Side-chain swaps in a minibinder against a ChrR-like cupin protein

The target was a ChrR-like cupin domain-containing protein from Pseudomonadota, possibly a single domain of it: MYREATENHDPGVRGAMLADINKIDWVDLAEGVKFKLLRYCEVTGDWVLYVQLQPGVKFARHKHITPAEFFIIKGVLKFERGQAGAGVYGYEEIGEIHEEAGGDEITEFLYMGHGPVSYLDENDKTLFIGDLAFFKSAWEGEVPENIIDP

The starting design was a 94-residue minibinder: SSPDDKENEAMAEKIVDLLAEISKGDANMVKRMLTKMLKRMREKGVDPNEVREFLEELYELVKEIKEKGGDAPPTLEEYLEILRLMRRFVRRFR

Folding the sequences together gives this model.
Amino acid sequence: MYREATENHDPGVRGAMLADINKIDWVDLAEGVKFKLLRYCEVTGDWVLYVQLQPGVKFARHKHITPAEFFIIKGVLKFERGQAGAGVYGYEEIGEIHEEAGGDEITEFLYMGHGPVSYLDENDKTLFIGDLAFFKSAWEGEVPENIIDP
Amino acid sequence: SSPDDKENEAMAEKIVDLLAEISKGDANMVKRMLTKMLKRMREKGVDPNEVREFLEELYELVKEIKEKGGDAPPTLEEYLEILRLMRRFVRRFR
């Protein structure tokens, strides 16, 4: 039995569930980047975001410690070599380093993380870990613990 | 609530307003974190002067970001500095 999608969204609920993005508030993460936390599971480490990028917004370099997946809903996500428009599914393998940017319009995509992602500075040193704990904290209004000291 | 608590809430609002001014999004994440943090510190009986010192430090950091960047929004590293400062305070009174 699926739990009903309500305006009192609980992304940590166990069991079969529904998340209606039209009933979930945005959380600002950085300039031009915001997300809705659809689901997470503390047992598996999985976390699922609905992400919006303003036009031309760039991400810091990041390295996948665990695989991740995405599905483009609208707009374009640009890579160093290629891009993905609406309807495109992507899989990001362990150990891959990526740097992405939004295209010329608002870009929205589903992002399915299966564990930690290391966000890197220009020298490939880890700045912070993007994982279930980070996004749960940001969603709940708690200060994240897993930010790396310089 | 005491007059010192009200002063701290006003300072937190000033910080959020300044951050929102320099951001192209809004300061929703920082606002939620500050609101929850201040509520929790009052509940634990943390000395309002300790809270004020933290808020003054945070205000100066946000002001410095504005002075360096002008009309540009904070960079990722600048946002991380804000979060690190908040984490340091949370850890002190955990």
């Amino acid at each position: 039995m699926y739990r009903e999608a309500t305006e009192n969204h609980d992304p940590g609920v166990r069991g079969a569930m529904l998340a209606d993005i039209n009933k979930i508030d945005w959380v600002d993460l950085a300039e031009g980047v915001k997300f809705k936390l659809l689901r997470y599971c503390e047992v598996t480490g999985d976390w699922v975001l609905y992400v919006q990028l303003q036009p031309g917004v760039k991400f810091a370099r990041h390295k996948h410690i665990t695989p991740a997946e995405f599905f483009i809903i609208k707009g374009v996500l640009k890579f160093e070599r290629g891009q993905a428009g609406a309807g495109v599914y992507g899989y990001e393998e362990i150990g891959e380093i990526h740097e992405e940017a939004g295209g010329d319009e608002i870009t929205e995509f589903l992002y399915m993380g299966h564990g930690p992602v290391s966000y890197l500075d220009e020298n490939d040193k880890t700045l912070f870990i993007g994982d279930l704990a980070f996004f749960k904290s940001a969603w709940e209004g708690e200060v994240p613990e897993n930010i790396i000291d310089p | 609530s005491s007059p010192d608590d009200k002063e701290n809430e006003a300072m937190a609002e000033k910080i959020v307003d300044l951050l929102a001014e320099i951001s192209k999004g809004d300061a929703n994440m920082v606002k939620r974190m500050l609101t929850k943090m201040l509520k929790r510190m009052r509940e634990k009986g943390v000395d309002p002067n300790e809270v004020r010192e933290f808020l003054e430090e945070l205000y100066e950091l946000v002001k410095e970001i504005k002075e360096k960047g002008g009309d540009a929004p904070p960079t990722l590293e600048e946002y991380l500095e804000i979060l690190r400062l908040m984490r340091r305070f949370v850890r002190r009174f955990r």

The site centred on the target's residues 138 to 150, where the end of a helix led into a loop mixing acidic side chains (E142, E145, D149) with nonpolar ones (V143, P144, I147). It also took in target residues 27 to 31, L127 and F128. The binder faced it mainly with helices 2 and 4.

All structures and outcomes here were computed, and none was measured in an experiment. Each candidate was compared with the reference, meaning the best design up to that point.

1. M37L changed a helix 2 methionine that only grazed target V143. Predicted affinity was essentially unchanged, and the starting design remained the reference. Leucine made the same marginal contact, suggesting that either nonpolar side chain suited this edge of the interface.

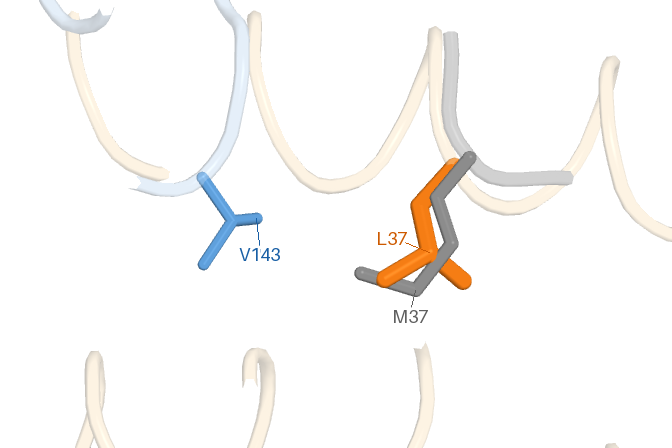
M37L beside target V143, with the old side chain gray, the new one orange and the target blue. In every panel, a dashed line is a polar contact in that particular model; the discussion ignores those that don't recur across predictions.

2. R88D reversed the charge of a helix 4 residue that had no consistent contact with the target. The calculation favored the swap, and it entered the reference. Aspartate made no consistent contact either. Elsewhere, binder R91 gained a hydrogen bond to the target's E145 backbone while binder R87 lost one, but such shifts did not clearly explain the gain.

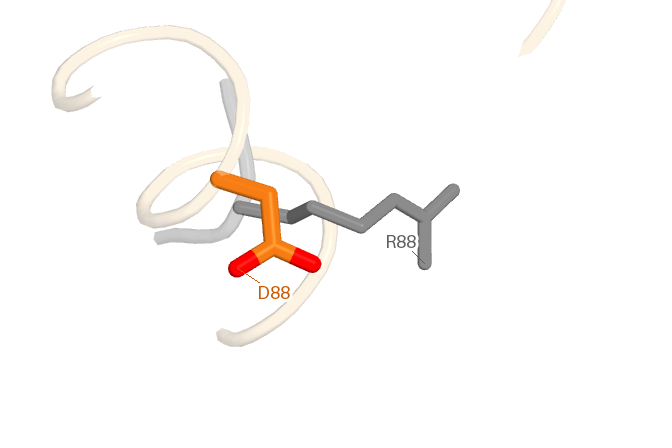
R88D, with no target residue near enough to be drawn.

3. R87Q replaced a helix 4 arginine that lay against target E145, hydrogen-bonded to the I147 backbone and formed a salt bridge with D149. Predicted affinity decreased sharply. Glutamine kept the backbone bond and the E145 contact, but the salt bridge vanished, as did that between binder R91 and target E145. Charge pairing along this acidic loop probably mattered, and R87 stayed.

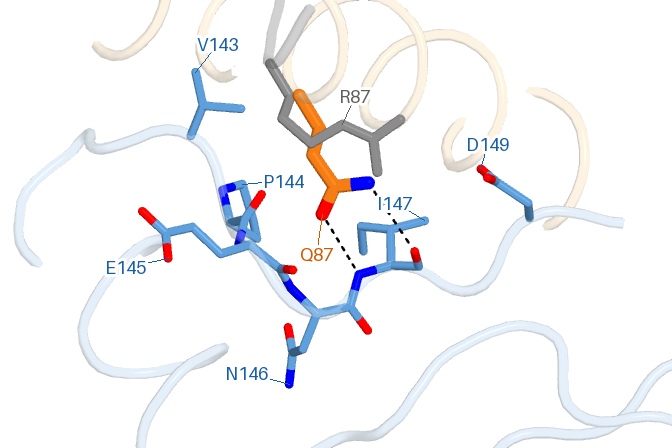
R87Q among target residues including E145, I147 and D149.

4. R84G removed a helix 4 side chain that rested on target I147, D149 and P150 and hydrogen-bonded to the I148 backbone. The candidate came out far behind in the prediction. Glycine merely brushed I147. The lost packing and bond were likely causes, perhaps along with glycine's tendency to destabilize helices.

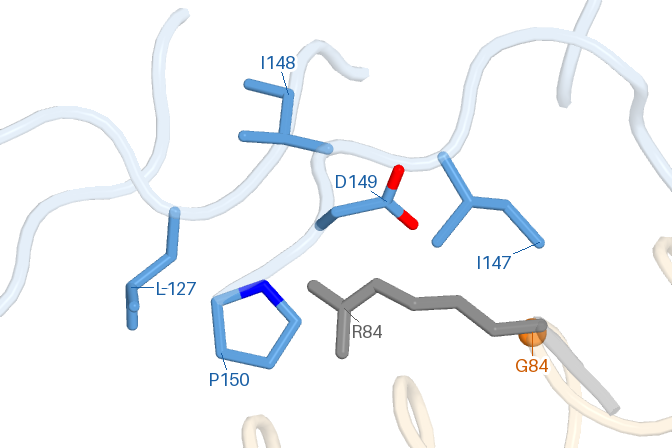
R84G with target L127 and I147 through P150.

5. K36E altered a helix 2 lysine that formed a salt bridge with target E142 and a hydrogen bond to the E140 backbone. The swap was strongly disfavored by the calculation. Glutamate made neither interaction and put a negative charge beside E142, presumably turning attraction into repulsion. Binder R32 also lost its bond to the target's A138 backbone.

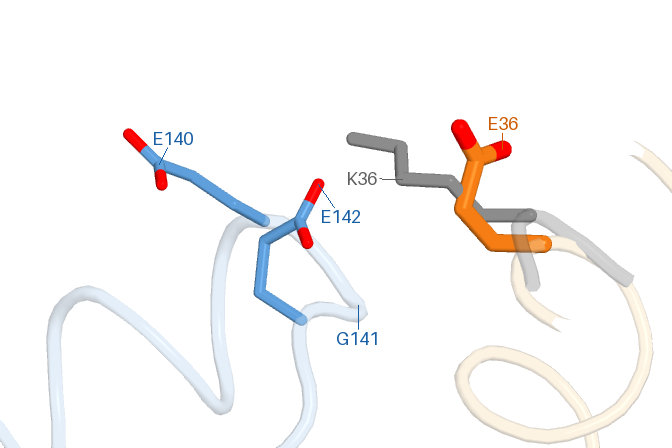
K36E with target E140, G141 and E142.

6. R84M put a long, uncharged side chain in place of the arginine spanning target I147 to P150. It was predicted to diminish binding greatly. Methionine still lay against I147 and P150 but lost the D149 contact and the I148 backbone bond. Nonpolar bulk alone apparently could not stand in for arginine's charged, hydrogen-bonding tip.

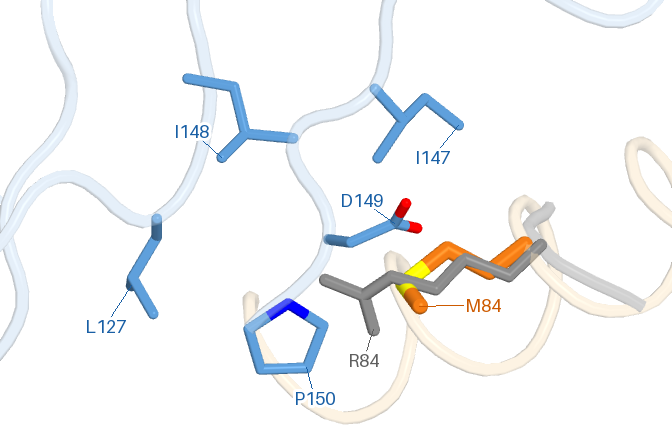
R84M with target L127 and I147 through P150.

7. K36R exchanged the lysine that engaged target E140 and E142 for another positive residue. Predicted affinity decreased, so lysine stayed. Arginine preserved both the backbone bond and the salt bridge and added packing against E142, although binder L76 lost touch with target L127. The local contacts did not explain the decline; the broader tip may have fitted less comfortably.

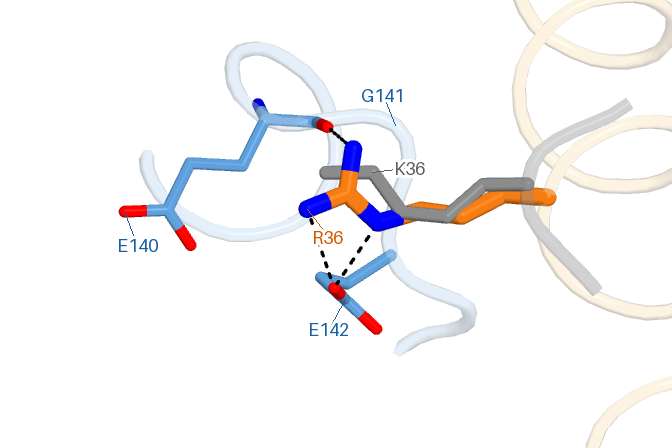
K36R with target E140, G141 and E142.

8. M29L changed a helix 2 methionine that sat against target A138. This swap was predicted to boost binding and was carried forward with R88D. The leucine touched both A138 and the target's own L29. Nearby, binder S23 and the backbones of binder K24 and G25 gained hydrogen bonds to target E31, and binder D26 no longer sat close to the like-charged target D28. The branched, less flexible side chain may have seated this end of the helix better.

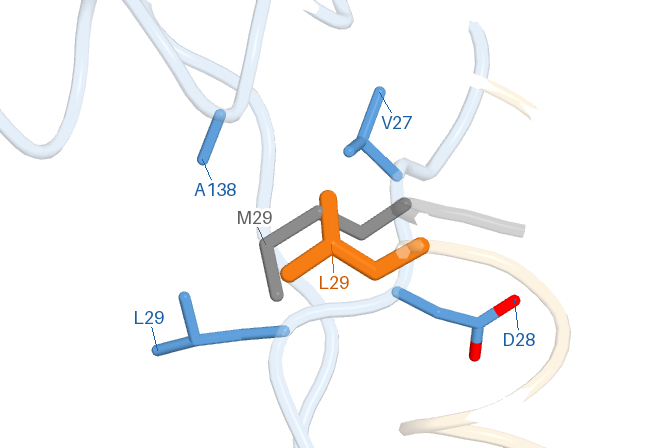
Binder swap M29L with target V27, D28, L29 and A138.

9. E77F placed an aromatic ring where a helix 4 glutamate leaned on target L127. The calculation disfavored it heavily. Phenylalanine touched the same leucine and no other contacts changed, leaving the size of the loss unexplained. A nonpolar neighbor was evidently no guarantee that a nonpolar swap would help.

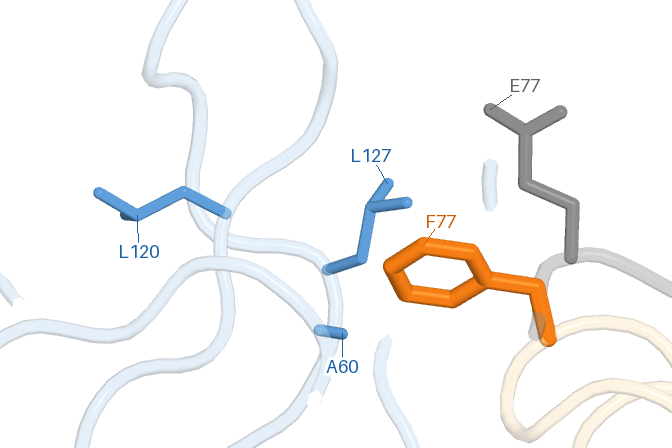
E77F with target A60, L120 and L127.

10. D26S replaced a helix 2 aspartate that only skimmed target L29, A30 and E31. The candidate came out ahead in the prediction and became the reference. Serine made faint contact with A30 and E31, while binder L83 gained packing against target F134. Removing a negative charge near the acidic E31 may have helped, although no direct repulsion was evident in the preceding reference.

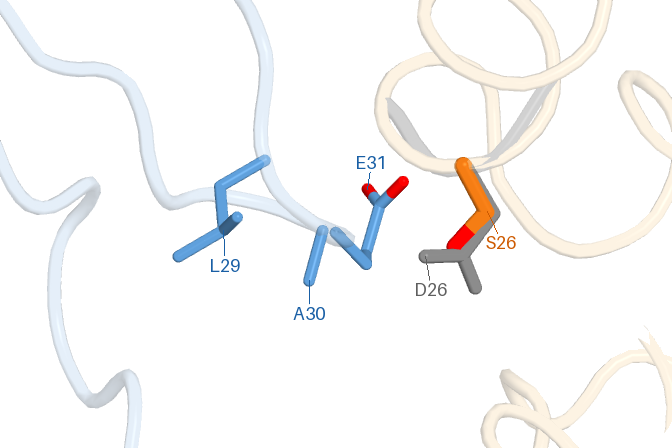
D26S with target L29, A30 and E31.

11. R32P changed a helix 2 arginine that touched target V27 and G141 and hydrogen-bonded to the backbones of A138 and W139. A decrease in predicted affinity followed. Proline kept only the G141 contact, and new backbone bonds elsewhere apparently did not compensate for those lost. Proline may also have strained the helix.

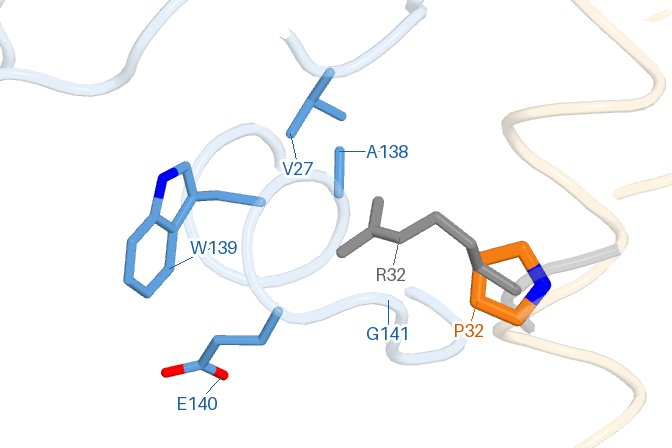
R32P with target V27 and A138 through G141.

12. R32V substituted a short, branched side chain for the same arginine, with its bonds to target A138 and W139. The swap was predicted to diminish binding, and R32 stayed. Valine, like proline, reached only target G141. The shared result pointed to the loss of arginine's reach and hydrogen bonds, beyond any effect peculiar to proline.

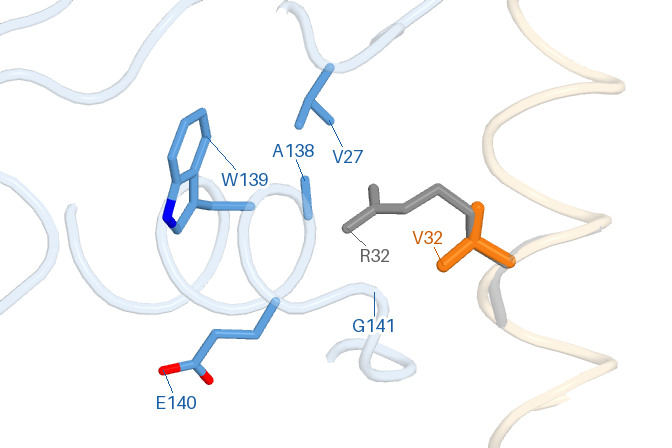
R32V with target V27 and A138 through G141.

13. M33Q introduced a polar group where a helix 2 methionine lay along target G141, E142, V143 and P144. Predicted affinity decreased steeply. Glutamine gained a hydrogen bond to the E142 backbone but lost P144, and binder L83 shifted from target F134 to P144. The new bond probably could not repay the cost of moving an amide out of water and against a largely nonpolar patch.

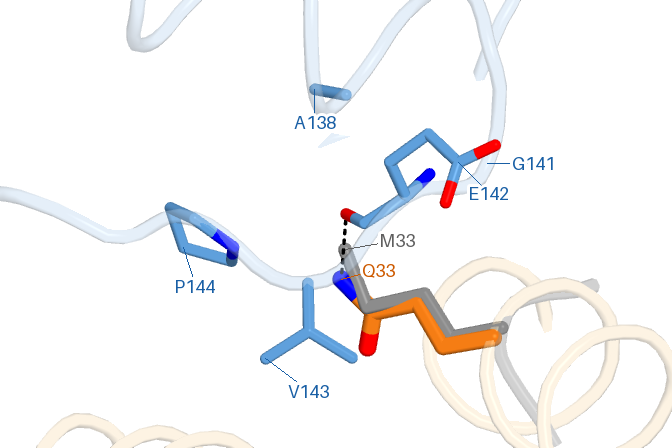
M33Q with target A138 and G141 through P144.

14. R84Q replaced the arginine that, in this reference, touched target I147 and P150 and bonded to the I148 backbone. The candidate came out behind in the prediction. Glutamine only grazed target I147 through P150. Although it can donate hydrogen bonds, it seemed too short to make this one.

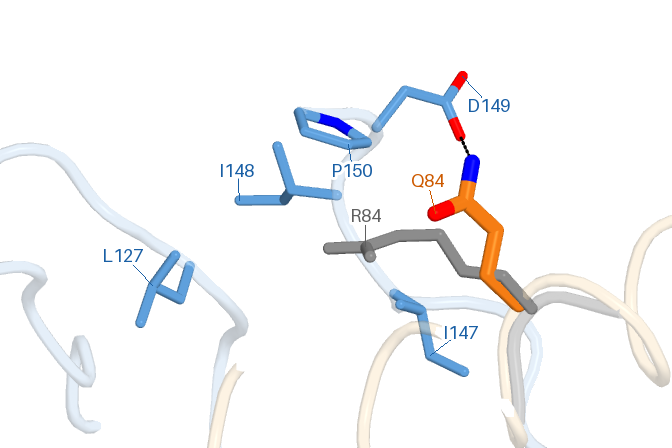
R84Q with target L127 and I147 through P150.

15. L80E put a charge in place of a helix 4 leucine nestled against target L127 and F128. The calculation disfavored it by a wide margin. Glutamate left both residues for target I147, and binder R84 lost its bond to the target's I148 backbone. A carboxylate was probably a poor match for this hydrophobic surface.

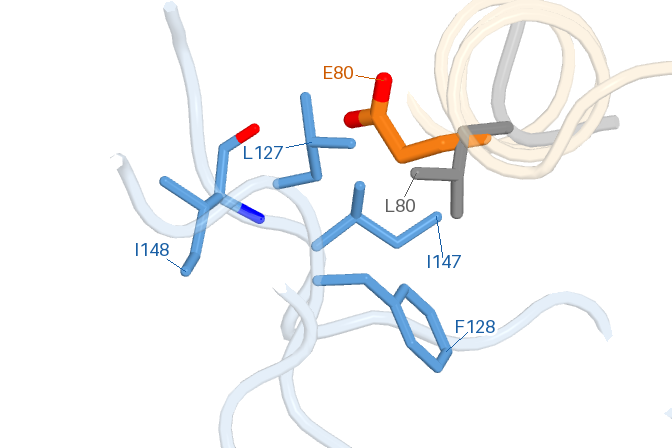
L80E with target L127, F128, I147 and I148.

16. K36H changed the lysine paired with target E142 and bonded to the E140 backbone. Predicted affinity decreased, and the reference stood. Histidine hydrogen-bonded to the target's E140 and G141 backbones but formed no salt bridge. Being shorter and mostly neutral, it likely could not replace lysine's charge pairing.

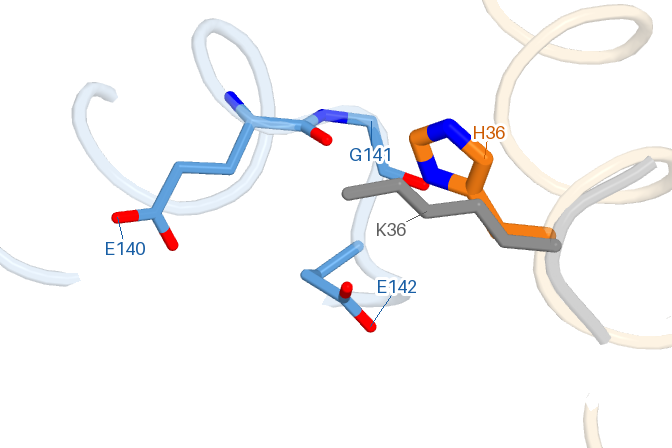
K36H with target E140, G141 and E142.

The best design carried D26S/M29L/R88D and came out far ahead of the start in the prediction: SSPDDKENEAMAEKIVDLLAEISKGSANLVKRMLTKMLKRMREKGVDPNEVREFLEELYELVKEIKEKGGDAPPTLEEYLEILRLMRDFVRRFR

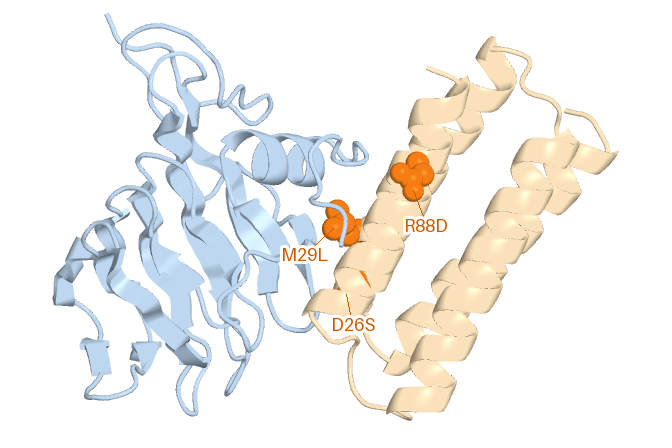
The final complex, with the target pale blue, the binder pale orange and the side chains changed by D26S/M29L/R88D as orange spheres.

Overall, the predictions favored long, positive side chains facing the target's acidic loop and the helix end before it. Binder R32 bonded to the target backbone at A138 and W139, and binder R84 did so at I148. Binder K36 and R87 combined backbone bonds with salt bridges to target E142 and D149, respectively. At binder position 36, lysine was preferred even to arginine. Binder R40, R91 and R94 added further salt bridges but were never varied.

The predictions also favored nonpolar packing: binder M33 along target G141 to P144, binder L80 on target L127 and F128, and binder L29 against target L29 and A138. At the binder's margins, they preferred serine at 26 and, for unclear reasons, aspartate at 88. They disfavored shortening, neutralizing or reversing the positive anchors, placing polar groups at binder positions 33 or 80, and trading binder E77 for phenylalanine.